How does a binder grip a surface where oily side chains lie among charges? It must cover the nonpolar patches while leaving each charged group a partner or access to water. That is the problem posed here by subunit epsilon of bacterial F0F1 ATP synthase, and the binder is a nanobody (VHH).

Target sequence: MSHAKAANLHLTFSTPAGSVFDDRVEAVFCKALDGHMALYKGHAPLLSVLSKGLLRLMLPGKDEPVIYETHEGILSVRPHKVKIFSTHAVLFDEDTVTDPHPSTYVW

Starting nanobody: QVQLVESGGGLVQPGGSLRLSCVDSRSDLDFNYNNWYRQAPGKERELVAALRISGRTKYADSVKGRFTISRDNAKNTVYLQMRDLKPEDTAVYYCNLLDPILGKPSPWGQGTQVTVSS

Nothing here was measured: all structures and effects are computed predictions. Numbering runs sequentially along each chain rather than by an antibody scheme. Every replacement is in the binder, and each mutant is built on and compared with the baseline, the best design so far.

What does p.Tyr33Lys do in CDR1?

Result: The predicted effect is negative. Tyr33 lies against target Glu94 and Val97, whereas the lysine mutant has no reliable docking position. Lysine could pair with the glutamate, but probably covers the valine less well than a flat ring.

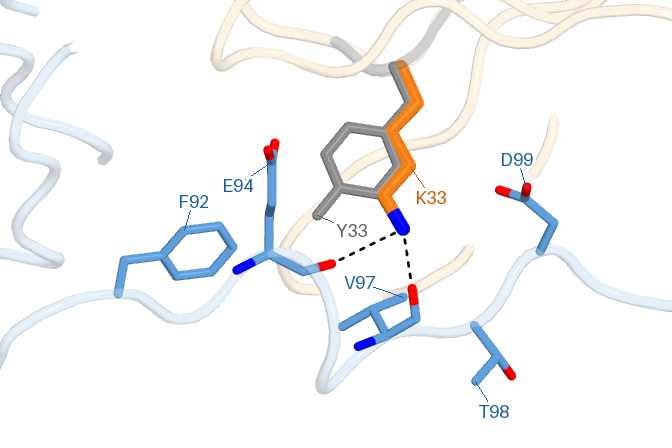
p.Tyr33Lys near target Glu94 and Val97, with the old side chain gray, the new one orange and target residues blue. Here and below, any dashes link polar atoms that lie close in one sampled model; a bond that most other predictions lack is treated as absent in the text.

How does p.Asn35Gln, also in CDR1, fare?

Result: The predicted effect is neutral. Asn35 only grazes target Asp99. The longer glutamine hydrogen-bonds to target Tyr105, and binder Arg52 gains a salt bridge to target Asp95. New polar contacts may merely repay the cost of shedding water, and the baseline stays.

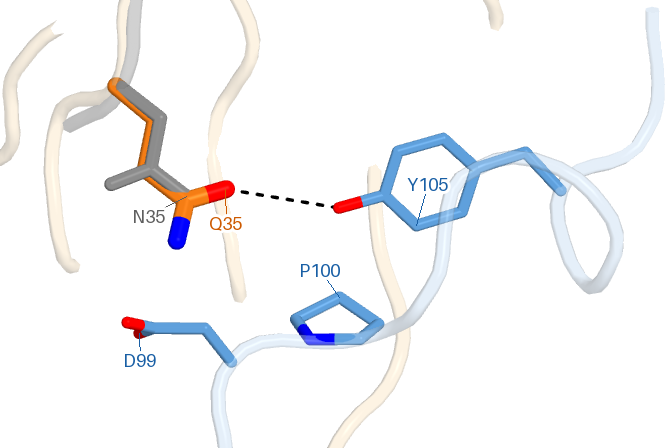
p.Asn35Gln with target Asp99, Pro100 and Tyr105.

What happens with p.Ser54Phe in CDR2?

Result: There is no appreciable predicted effect. Serine touches target Pro65 and hydrogen-bonds to target Glu94 through both side chain and backbone. Phenylalanine keeps the backbone bond and rests against target Ile67, Phe92 and Glu94. The binder shifts, losing framework contacts with target Asp99 and Pro102, so gains and losses appear to cancel.

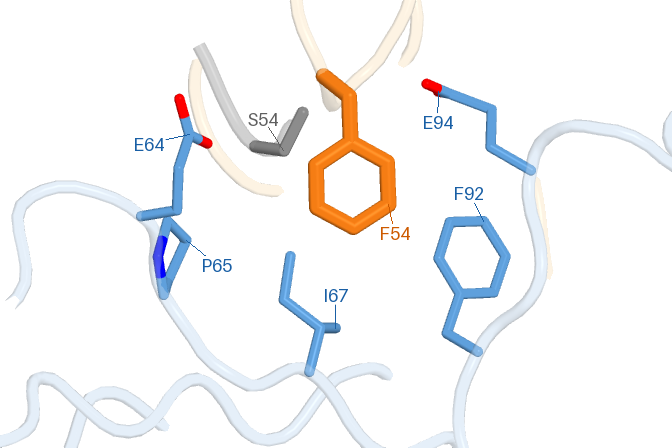
p.Ser54Phe with target Pro65, Ile67, Phe92 and Glu94.

What does p.Ile101Phe do in CDR3?

Result: A large positive effect is predicted. Isoleucine covers target Gly53 and Leu54, and phenylalanine extends this to target Lys52 and Glu69. A broad ring plausibly suits the backbone exposed at glycine and the hydrocarbon stems of the charged neighbours. Binder Tyr33 also gains a hydrogen bond to target Glu94, and binder Pro100 reaches target Leu54. This mutant becomes the baseline.

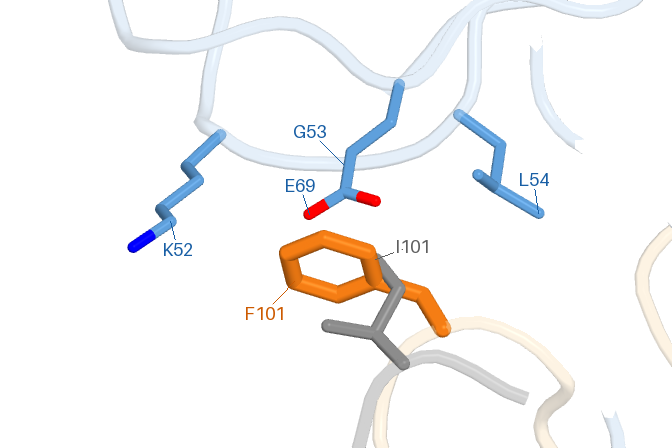
p.Ile101Phe with target Lys52, Gly53, Leu54 and Glu69.

How does p.Arg52Pro + p.Arg56Lys + p.Ser106Asn compare?

Result: The predicted effect is strongly negative, and docking becomes uncertain. In the baseline, binder Arg52 and Arg56 form salt bridges to target Asp99 and Asp95 respectively, while Ser106 has no lasting partner. Proline removes a charge and constrains the CDR2 backbone, making it a suspect, though no replacement is isolated.

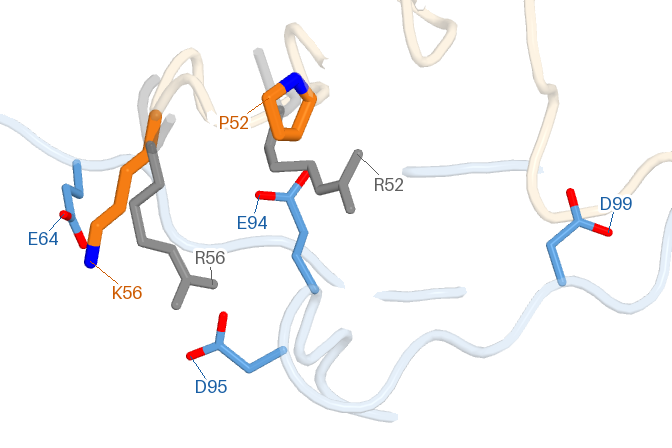
p.Arg52Pro and p.Arg56Lys with target Glu64, Glu94, Asp95 and Asp99.

What about p.Arg52Ile + p.Ser54Arg + p.Arg56Phe, all in CDR2?

Result: This set has a large negative predicted effect, with no dependable placement. Both salt-bridging arginines become nonpolar, and Ser54 gives up the hydroxyl that bonds to target Glu94. A new arginine at 54 apparently cannot compensate, perhaps because charges need the right geometry.

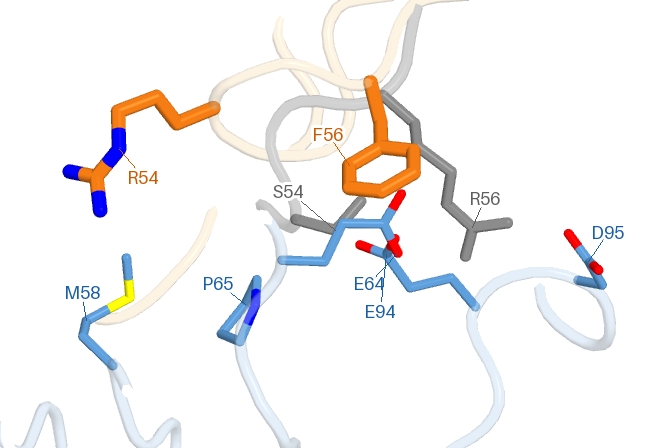
p.Ser54Arg and p.Arg56Phe laid onto the baseline pose, near target Glu64, Glu94 and Asp95.

What follows from p.Asp30Trp + p.Tyr33His + p.Pro100Lys across CDR1 and CDR3?

Result: The effect is predicted to be sharply negative. Binder Asp30 can no longer form its salt bridge with target Arg56, a smaller, more polar ring replaces Tyr33, and lysine brings charge where binder Pro100 meets target Leu54 and Phe92. Any of these could explain why no convincing complex emerges.

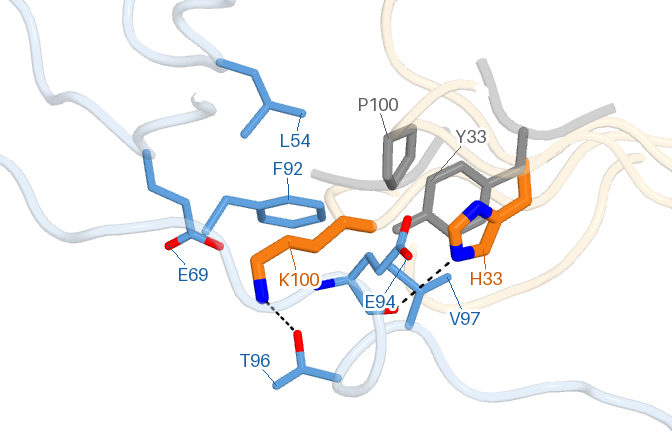
p.Tyr33His and p.Pro100Lys with target Leu54, Phe92, Glu94 and Val97.

How does the binder respond to p.Asp30Ser + p.Ser54Leu + p.Ser106Pro?

Result: The predicted effect is heavily negative, leaving its position unresolved. Serine lacks the charge that pairs Asp30 with target Arg56, and leucine lacks the hydroxyl that bonds to target Glu94. Since phenylalanine is tolerated at 54, the lost charge or a stiffened CDR3 may matter more.

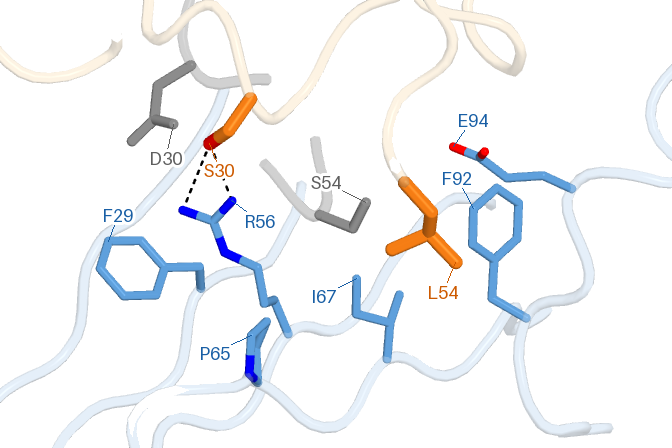
p.Asp30Ser and p.Ser54Leu with target Phe29, Arg56, Pro65 and Glu94.

What comes of p.Ile53Met + p.Phe101Thr + p.Pro107Arg in CDR2 and CDR3?

Result: A strongly negative effect is predicted, without a trustworthy pose. Ile53 sits against target Ile67, and binder Pro107 has no stable contact. Small, polar threonine probably cannot span the target's Lys52 to Leu54 stretch as Phe101 does, but the other replacements may contribute.

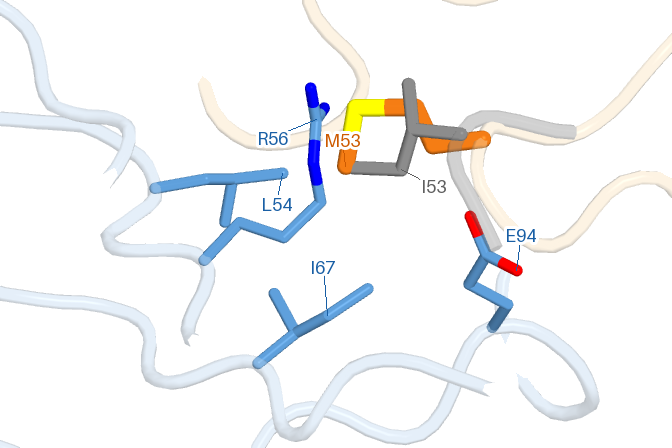
p.Ile53Met with target Leu54, Arg56, Ile67 and Glu94.

Where does p.Asp30Gly + p.Leu98Gly + p.Phe101Ile leave the design?

Result: The predicted effect is very negative, and no clear docking remains. The glycines remove the side chains that meet target Arg56 and Pro100, and may loosen both loops. Returning to Ile101 gives up the earlier gain, but the starting design docks with it, so the glycines likely add harm.

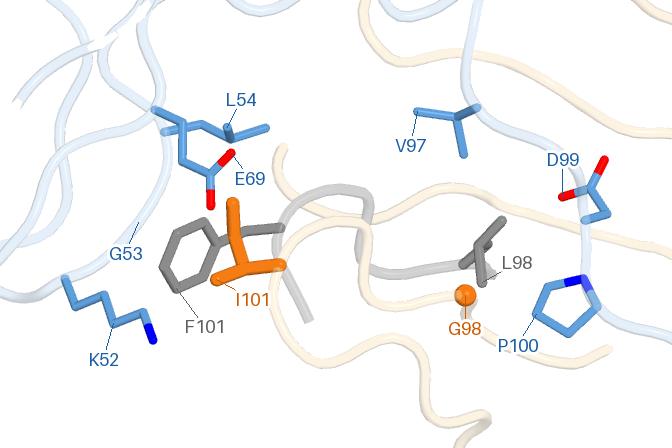
p.Leu98Gly and p.Phe101Ile with target Gly53, Leu54, Asp99 and Pro100.

What does p.Asn35Lys + p.Ser54Asn + p.Lys58Ala do?

Result: Its predicted effect is strongly negative, with the arrangement left in doubt. Of these binder residues, only Ser54 holds the target steadily in the baseline, at Pro65 and Glu94. Because that position tolerates phenylalanine, the contacts offer no clear explanation.

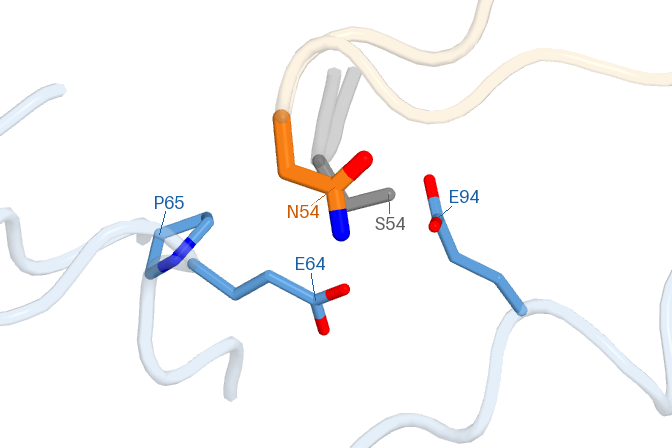
p.Ser54Asn laid onto the baseline pose, near target Glu64, Pro65 and Glu94.

How does p.Leu102Glu fare in CDR3?

Result: The predicted effect is negligible. Neither side chain keeps a target contact, so the new charge probably stays in water. Binder Tyr33 loses its hydrogen bond and binder Pro100 leaves target Phe92, at little apparent cost. The baseline is unchanged.

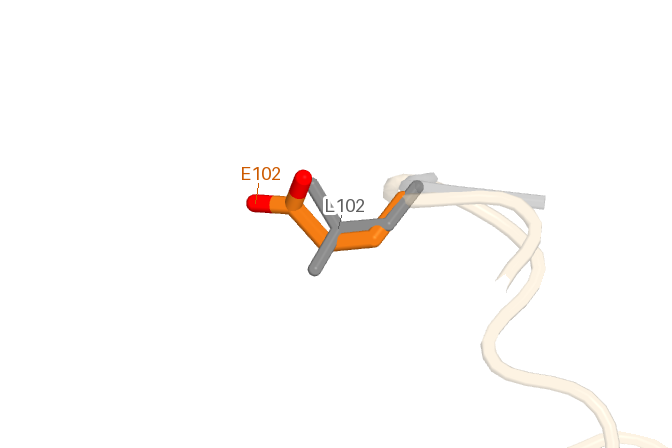
p.Leu102Glu, with no target residue close enough to be drawn.

What happens with p.Phe31Leu + p.Asn96Thr + p.Pro107Val?

Result: The prediction is a large negative effect and no settled complex. The CDR1 ring of Phe31 lies against target Phe29 and His36, while Asn96 in CDR3 hydrogen-bonds to target Tyr105. Leucine and threonine may disturb both, and this mutant cannot separate their roles.

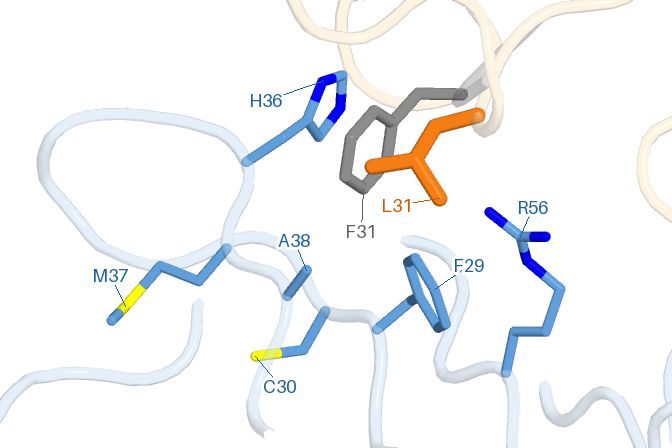
p.Phe31Leu laid onto the baseline pose, near target Phe29, His36 and Met37.

How does p.Asp28Glu + p.Phe31Asp + p.Tyr33His, all in CDR1, compare?

Result: Here the predicted effect is severely negative, and the binder cannot be placed reliably. Asp28 only brushes target His36. The likelier causes are a carboxylate facing the rings of target Phe29 and His36, and poorer cover for target Val97.

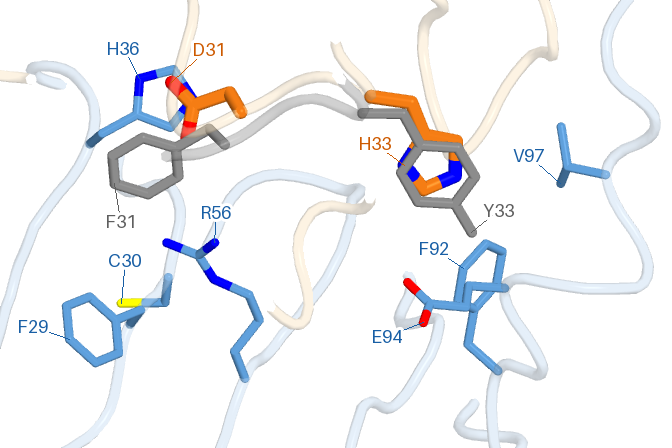
p.Phe31Asp and p.Tyr33His with target Phe29, His36, Glu94 and Val97.

What does p.Phe31Leu do alone?

Result: The predicted effect is strongly negative, and docking is unreliable. Leucine is hydrophobic but has no flat face, suggesting that target Phe29 and His36 need an aromatic partner. This replacement could by itself account for the outcome of the earlier triple mutant containing it.

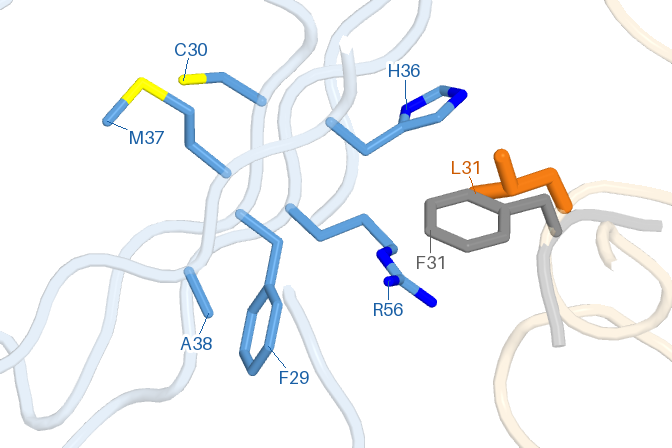
p.Phe31Leu with target Phe29, Cys30, His36 and Met37.

What about p.Phe31Leu + p.Ile53Leu + p.Phe101Asp, one in each CDR?

Result: A large negative effect is predicted, with no credible pose. The rings facing target Phe29 and Leu54 are both gone, and aspartate may repel target Glu69. Since p.Phe31Leu is so damaging alone, this says little about leucine at 53.

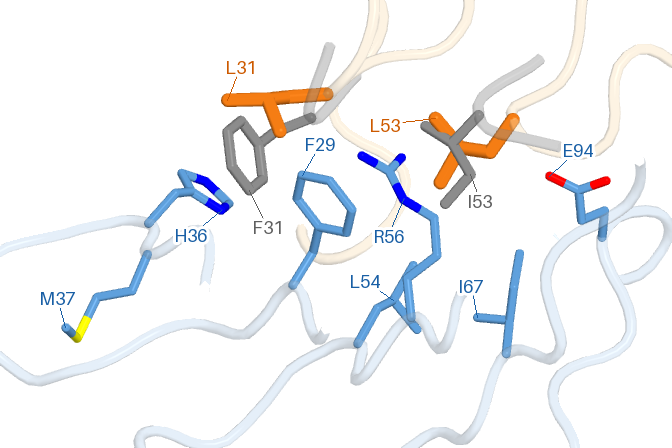
p.Phe31Leu and p.Ile53Leu with target Phe29, His36, Ile67 and Glu94.

What follows from p.Ile53Tyr + p.Ser54Pro + p.Leu98Tyr?

Result: The predicted effect is strongly negative. The binder moves: positions 53 and 54 leave target Ile67, Pro65 and Glu94 for target Phe29, and position 98 trades target Pro100 for Val97. Binder Asp30 loses target Arg56, and Phe31 loses target Phe29. Extra bulk and proline's missing backbone NH may both upset the fit.

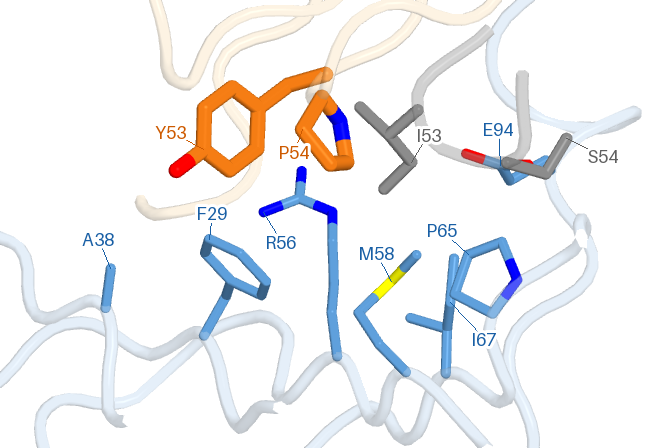
p.Ile53Tyr and p.Ser54Pro with target Phe29, Arg56, Ile67 and Glu94.

How does the binder respond to p.Asp28Tyr + p.Arg52Phe + p.Ser106Glu?

Result: The effect is predicted to be deeply negative, with no well-defined complex. Binder Asp28 and Ser106 contribute little direct contact, which points to the lost salt bridge between Arg52 and target Asp99. That fits the other mutants at 52, though each carries additional replacements.

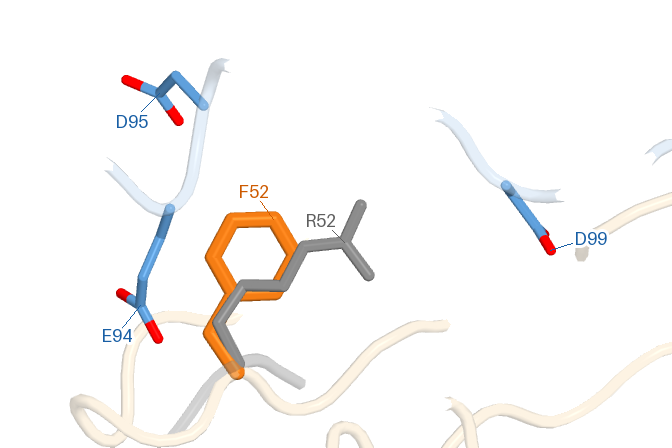
p.Arg52Phe with target Glu94, Asp95 and Asp99.

What comes of p.Tyr33Phe + p.Ile53Leu + p.Lys58Tyr in CDR1 and CDR2?

Result: The predicted effect is positive. Phe33 loses the hydrogen bond but still covers target Glu94 and Val97, suggesting that the ring matters more than the hydroxyl. Leu53 keeps contact with target Ile67 and the backbone bond to Glu94, though not the one to target Arg56. Tyr58 hydrogen-bonds to target Asp95, where lysine had no steady partner, and framework Glu44 gains a bond to target His101. No single replacement can take the credit, and all are carried forward.

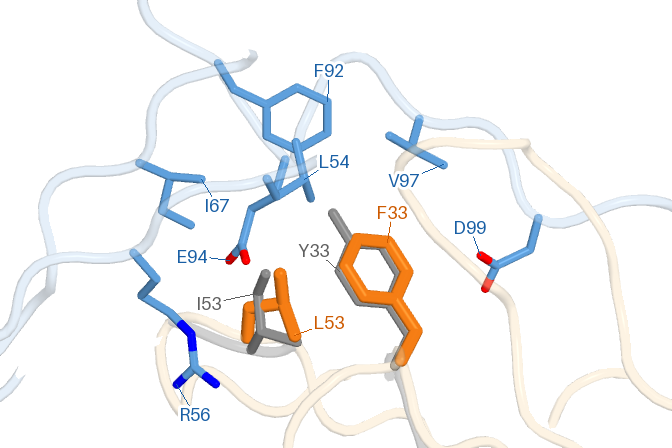
p.Tyr33Phe and p.Ile53Leu with target Ile67, Glu94 and Val97.

The best design overall is therefore p.Tyr33Phe + p.Ile53Leu + p.Lys58Tyr + p.Ile101Phe. It is predicted to be far better than the start, with a confidently modelled interface.

Final nanobody: QVQLVESGGGLVQPGGSLRLSCVDSRSDLDFNFNNWYRQAPGKERELVAALRLSGRTYYADSVKGRFTISRDNAKNTVYLQMRDLKPEDTAVYYCNLLDPFLGKPSPWGQGTQVTVSS

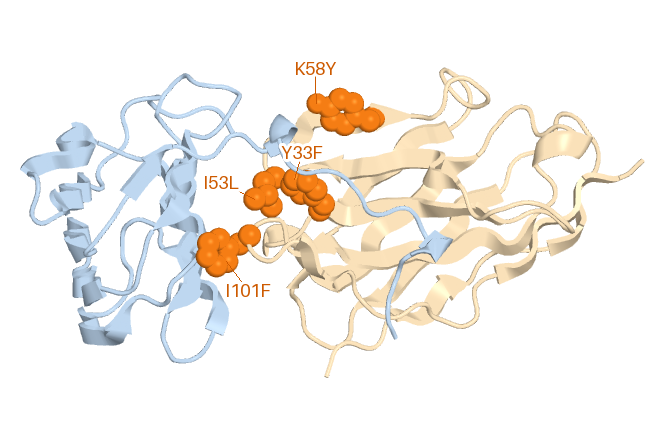
The final complex, with the target pale blue, the binder pale orange and side chains that differ from the start as orange spheres.

The predictions favor aromatic rings at binder position 31, against target Phe29 and His36; at 101, over target Gly53 and Leu54; and at 33, over target Glu94 and Val97. Single replacements support each of these.

With less direct evidence, they favor matched charges: binder Asp30 for target Arg56, binder Arg52 for target Asp99, and binder Arg56 for target Glu64 and Asp95. The best design also has an aliphatic side chain at 53 against target Ile67, backbone bonds from 53 and 54 to target Glu94, and tyrosine at 58 beside target Asp95. Binder Leu98 and Pro100 add nonpolar cover, while framework Tyr37, Arg45 and Trp108 meet target Pro102.

The predictions argue against swapping the key rings for aliphatic or charged side chains and, more tentatively, against removing salt bridges or putting proline into CDR2. Glutamine at 35, phenylalanine at 54 and glutamate at 102 are tolerated, but bring no predicted gain.